Nanobody design review: an archaeal thioredoxin

The nanobody covers a patch of an archaeal thioredoxin that runs from the tryptophan, cysteine and proline of the active-site motif, across a methionine-bearing loop, to a short helical stretch and a nearby strand. This surface offers both nonpolar side chains and exposed backbone.

Target sequence: MSTIKVTDSDFQDTIQNNELVLIDFWAPWCGPCKAIAPVLEEISNEHSNVVIAKMNTDENPTISSQHGIMSIPTMMIFKNGQLVDRLVGALPKPAILQKLEAHF

Starting nanobody: EVQLVESGGRLVRTGGSLRLSCAASGSTVSDYNFGWFRQAPGKEREVVALIRPIGGRTWHADFVKGRFTISRDNAKNTVYLQMNSLKPEDTAVYYCAAAGGIGAEVYWGQGTQVTVSS

The predicted pose of the binder on its target:
Amino acid sequence: MSTIKVTDSDFQDTIQNNELVLIDFWAPWCGPCKAIAPVLEEISNEHSNVVIAKMNTDENPTISSQHGIMSIPTMMIFKNGQLVDRLVGALPKPAILQKLEAHF
Amino acid sequence: EVQLVESGGRLVRTGGSLRLSCAASGSTVSDYNFGWFRQAPGKEREVVALIRPIGGRTWHADFVKGRFTISRDNAKNTVYLQMNSLKPEDTAVYYCAAAGGIGAEVYWGQGTQVTVSS
């Protein structure tokens, strides 16, 4: 399964309707955000038990502000609708997987 | 590396006002996002207000809307939180935070205690 798009309007449904969700906060001007995009696509295709959703913070400022996102890329992991972990910065694939696997 | 020092926290009565300051020093802090966060005993830290470097765009949490105002003085490298109409539930340690926007580590101050009495 490829990564999906999430917006301020469907964020709540996304985290509530899926058991394990990783939200990637990004923007088009963010080079490091683009660098991790293929890594997130790989993880999404390899792990059907996690939904990887990408939120463009330029178009969708509400959720990122509510969660105090001050730098991008930042990723948040939700389990059963609850925030369980946060990752800041462009991390390598093994580091992202390590955080996700703690919540499988 | 950025260093942040909060000040101005004290005991105030319900309905009172208080201004917190966050003096920032280090690298090029003028390009940083700043925020105020707070943590009450037994609760998780929560975002209060954010301010962006470009245009000074601000965001305030709903629970402080109309009562608190974040601002910055780039000449002094200082961020402020003006707190009006204070309530006992505003009692918390208030933390200043700063980040460069892209991939940057988030820097935190030591916190300043605000206590609002009946």

All structures and binding effects here come from computation, and only experiments could confirm them. Residues are numbered sequentially along each chain, not by an antibody scheme. Each design is made from, and compared with, the parent sequence, meaning the best one so far.

The first design is N33F+G101S. Binder N33, in CDR1, hydrogen bonds to the backbone of target M70, while G101, in CDR3, shares a backbone hydrogen bond with target I72. The pair is predicted to weaken binding greatly, and no reliable pose emerges. Phenylalanine cannot make asparagine's side-chain hydrogen bond, a plausible cause, although the serine may contribute.

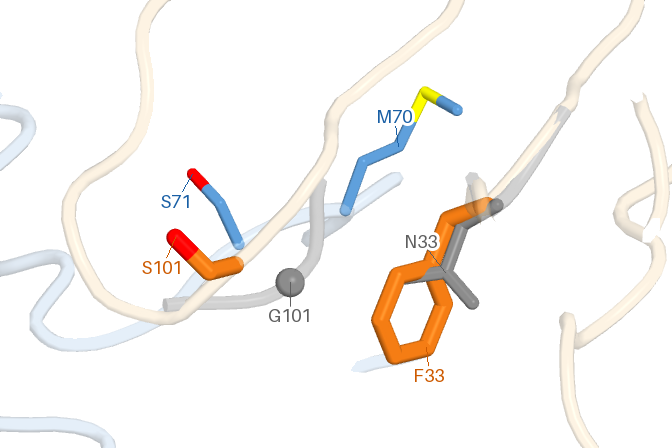
N33F+G101S laid onto the parent pose near target M70 and S71, with old side chains gray, new ones orange and target residues blue. Each close-up shows one of several predicted models, with close polar atoms joined by dashes; the discussion ignores those that don't recur across predictions.

W59S+G103P changes a CDR2 tryptophan resting against target S65 and Q66, and a CDR3 glycine whose backbone bonds to that of target I72. This design is expected to be a much weaker binder and cannot be placed with confidence. Either mutation could be responsible: serine gives up a broad aromatic surface, and proline restricts the loop and removes a backbone NH.

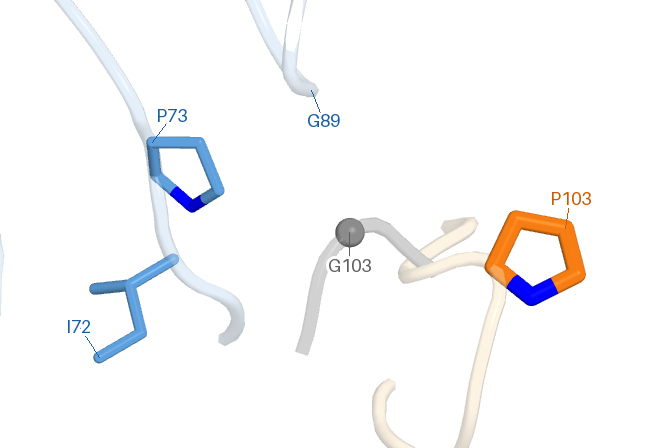
G103P laid onto the parent pose, with target I72, P73 and G89.

In I102T+A104P, the binder's isoleucine starts against target W29, C30 and P32, and its alanine grazes target V88. The combination is computed to be favorable and becomes the parent sequence. T102 keeps the same neighbors and P104 brushes target V88 and G89, though binder G103 loses its backbone bond to target I72. A smaller residue at 102 or a stiffer loop may suit the site, but the contacts do not explain the gain.

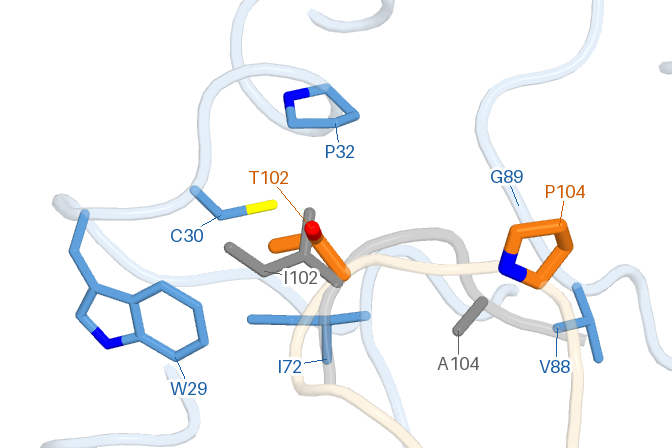
I102T+A104P with target W29, C30, P32, I72, V88 and G89.

G35M+T102V replaces a CDR1 glycine at the edge of target M70 and the threonine lying on target W29, C30 and P32. Together they are predicted to be strongly deleterious, leaving no dependable pose. Valine is close to threonine in shape, so crowding by the new methionine seems likelier, though loss of the hydroxyl may matter.

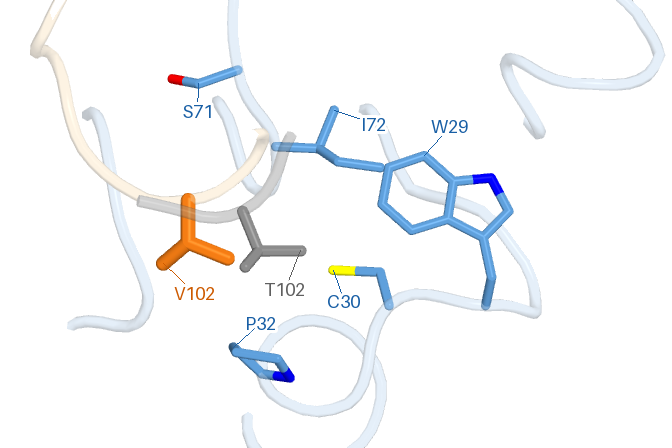
T102V with target W29, C30, P32, S71 and I72.

T102Y alone alters that same contact with target W29, C30 and P32. It is expected to hurt binding. Tyrosine still meets the tryptophan and proline but loses the cysteine, suggesting that its ring fits this spot less well than a compact side chain.

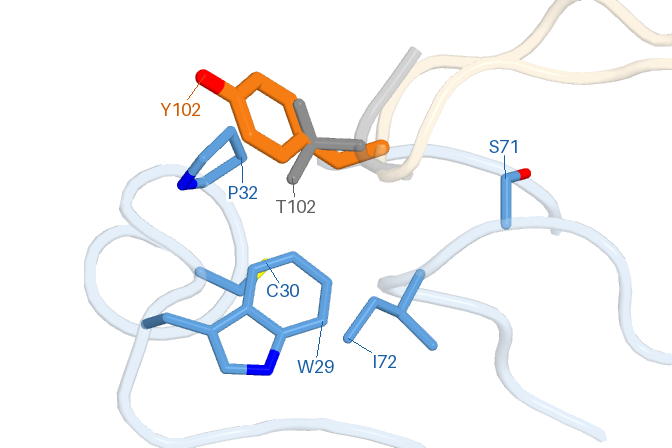
T102Y with target W29, C30, P32, S71 and I72.

L50F+G103A+P104S involves a CDR2 leucine against target S65, a glycine whose backbone bonds to target S71, and the proline skimming target V88 and G89. Binding is predicted to weaken sharply, and the pose becomes uncertain. Extra bulk at 50 or 103 may be hard to accommodate, but the mutations cannot be separated.

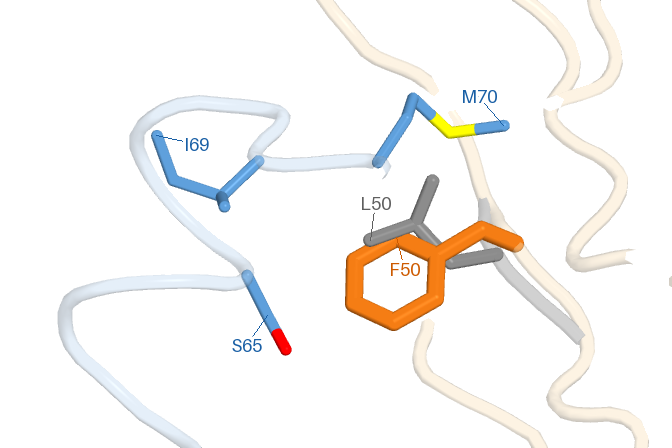
L50F laid onto the parent pose, with target S65, I69 and M70.

G100L+G101A replaces two CDR3 glycines, the first lightly touching target M70 and S71, the second paired with the backbone of target I72. The design is expected to be a stronger binder, and both mutations carry forward. A101 keeps the backbone bond and adds contact with target W29, while L100 stays peripheral. Binder A97 comes against target M70, and binder G103 loses its bond to target S71. The added nonpolar contact, or a less flexible loop, may account for the gain.

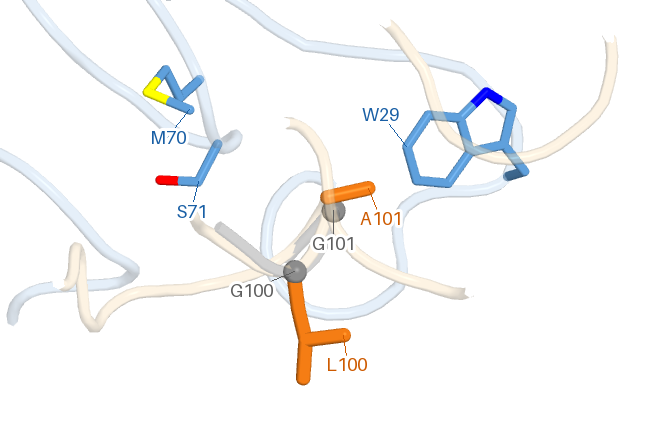
G100L+G101A with target W29, M70 and S71.

V106E changes a CDR3 valine that only just reaches target M70. It is predicted to strengthen binding and joins the parent sequence. Glutamate now lies against that methionine, probably because its longer side chain reaches farther. Its negative charge may also suit nearby target R86.

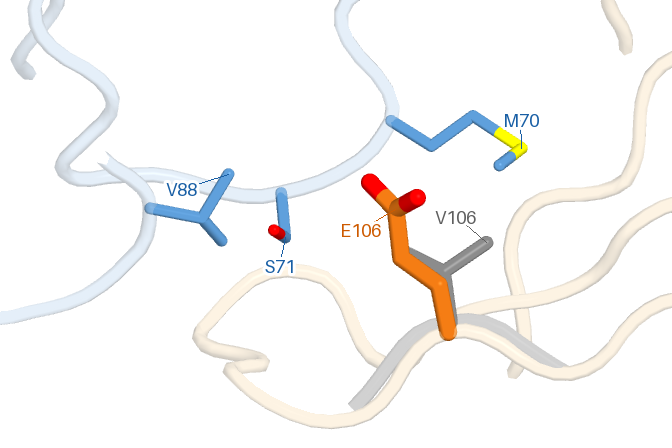
V106E with target M70, S71 and V88.

D31R+R52F+I54R alters CDR1 and CDR2 residues that have no lasting contact with the target. The set is predicted to be neutral and is not kept. The replacements make no lasting contact either, although a neutral total can conceal opposing effects.

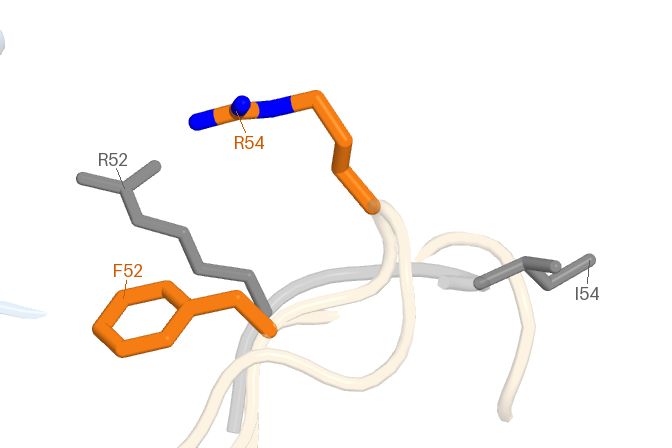
R52F and I54R, with no target residue close enough to draw.

In F34V+A101N+P104A, binder F34 begins at the fringe of target M70, the alanine contacts target W29 and the I72 backbone, and the proline grazes target V88 and G89. These mutations are predicted to be beneficial, giving a new parent sequence. Each position keeps its contacts, and the differences appear nearby: binder N33 settles against target M70, binder T102 picks up target C30 again, and binder G103 recovers its bond to target S71. A small rearrangement of the loops is a plausible reason, with no single mutation identifiable as its source.

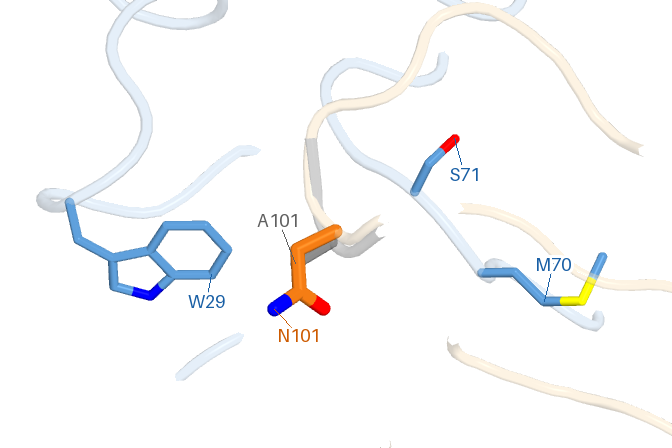
A101N with target W29, M70 and S71.

I54R+A104P combines a binder position that stays off the target with one that brushes target V88 and G89. Computed binding is essentially unchanged, so the parent sequence stands. R54 remains free and P104 keeps the light contacts. Binder T102, G103 and E106 lose their interactions with target C30, S71 and V88, respectively, so these may be dispensable or offset by proline's rigidity.

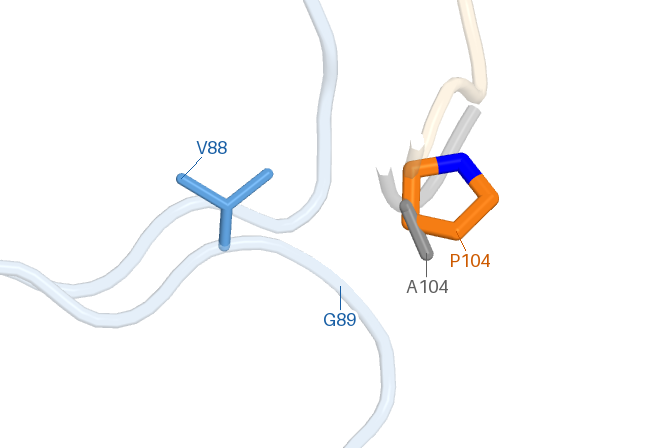
A104P with target V88 and G89.

I54R+N101A pairs the same noncontacting position with the asparagine that meets target W29 and the I72 backbone. It is expected neither to help nor to hurt, and is set aside. Alanine preserves both interactions, which suggests that the asparagine's amide adds little.

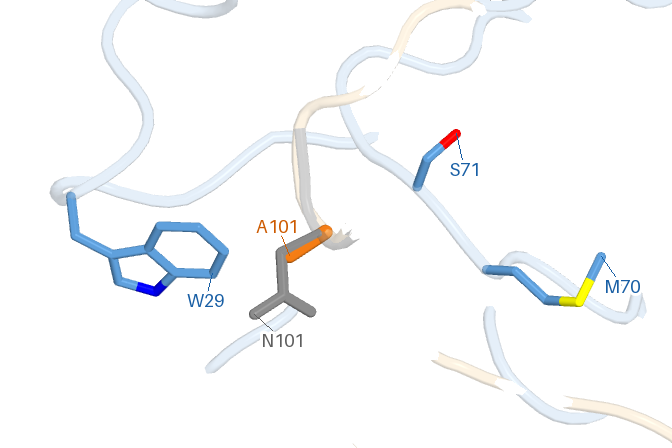
N101A with target W29, M70 and S71.

R52F+N101A changes that asparagine along with a CDR2 arginine lacking any steady target partner. The result is computed to be unfavorable. F52 finds no partner, and A101 keeps its bond to target I72 but loses target W29. Since alanine is tolerated in the previous design, suspicion falls on R52F.

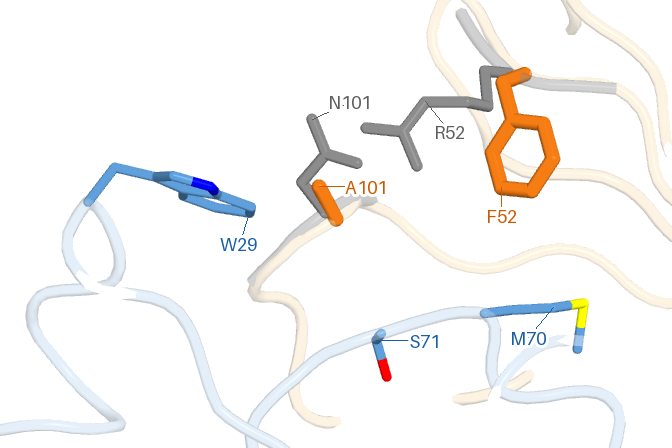
R52F+N101A with target W29, M70 and S71.

I54R by itself replaces the CDR2 isoleucine that has no regular contact with the target. It is predicted to be neutral and is not adopted. Arginine also stays clear, consistent with a tolerant position outside the interface.

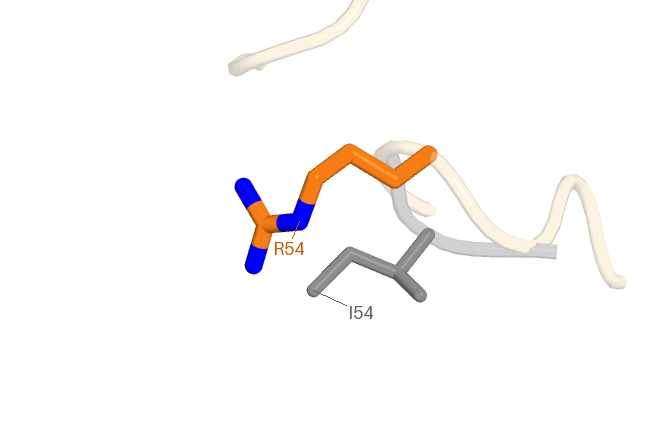
I54R, with no target residue near enough to show.

R52F by itself replaces the CDR2 arginine, likewise without regular target contact. This mutation is predicted to weaken binding. Phenylalanine makes no steady contact, so the interface offers no explanation. Arginine may support loop shape or favorable electrostatics. If so, the added arginines or the different parent sequence could mask its loss in D31R+R52F+I54R.

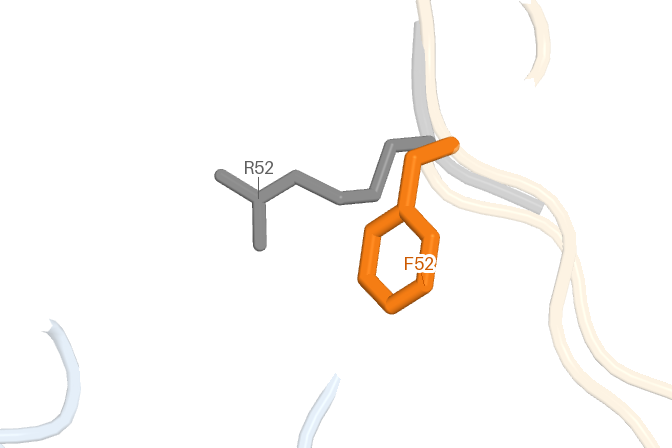
R52F, with no target residue near enough to show.

N33S+A99V+T102S changes two binder residues that flank target M70, with N33 also bonding to its backbone, and the threonine on target W29, C30 and P32. A far weaker binder is expected, with no trustworthy pose. Serine may be too short at 33 or cover too little at 102, and valine may crowd the methionine.

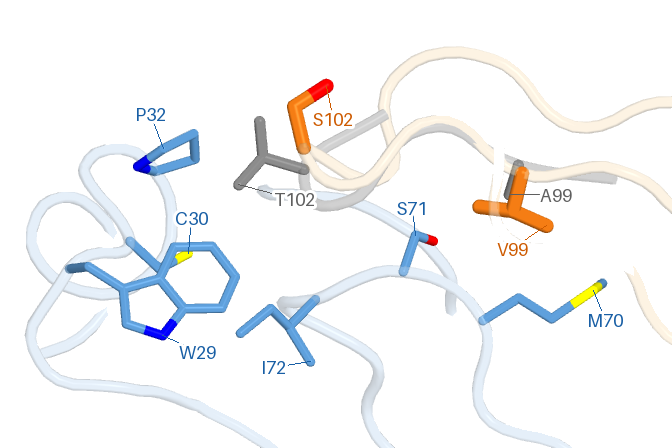
A99V and T102S laid onto the parent pose, with target W29, C30, P32, M70, S71 and I72.

G35V+A104Y enlarges the glycine bordering target M70 and the alanine bordering target V88 and G89. It is computed to be highly unfavorable. V35 presses on target M70, while Y104 lies along target G89, A90 and L91 and bonds to the A90 backbone. Binder V47 and T102 gain target H67 and I72, respectively, but binder F37, L50 and T102 lose target M70, S65 and C30. The larger residues may push the nanobody out of its seat, so added contacts need not mean a better fit. Crowding at 35 would also agree with G35M+T102V.

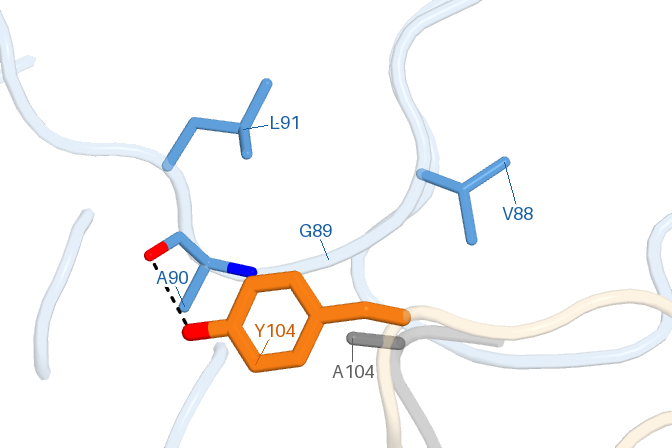
A104Y with target V88, G89, A90 and L91.

The best design overall is F34V+G100L+G101N+I102T+V106E relative to the start, with position 104 back at alanine. It is expected to be a much stronger binder than the starting nanobody, and its interface is modelled with confidence.

Final sequence: EVQLVESGGRLVRTGGSLRLSCAASGSTVSDYNVGWFRQAPGKEREVVALIRPIGGRTWHADFVKGRFTISRDNAKNTVYLQMNSLKPEDTAVYYCAAALNTGAEEYWGQGTQVTVSS

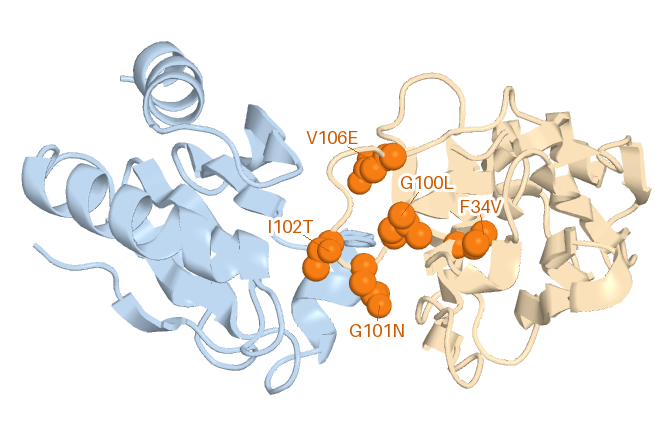
The final complex, with the target pale blue, the binder pale orange and side chains that differ from the start as orange spheres.

The predictions favor a binder that surrounds target M70 without crowding it. Binder N33 bonds to that residue's backbone, while F37, A97, A99 and E106 lie around it. Glutamate at 106, the only mutation predicted to help on its own, also contacts target V88 and forms a salt bridge with target R86 in the final model. The binder's nonpolar V47, L50 and W59 cover target S65, Q66 and G68. Near target W29, the predictions favor alanine or asparagine at binder 101, with its backbone bonded to target I72, followed by a compact threonine at 102 and glycine at 103. Binder 104 accepts alanine or proline, and 54 accepts isoleucine or arginine.

The clearest mutations to avoid are T102Y and R52F, each predicted to hurt alone. The predictions also argue against enlarging binder G35, L50, A99 or G103, placing tyrosine at 104, or replacing N33 or W59, though that evidence comes only from combined mutations.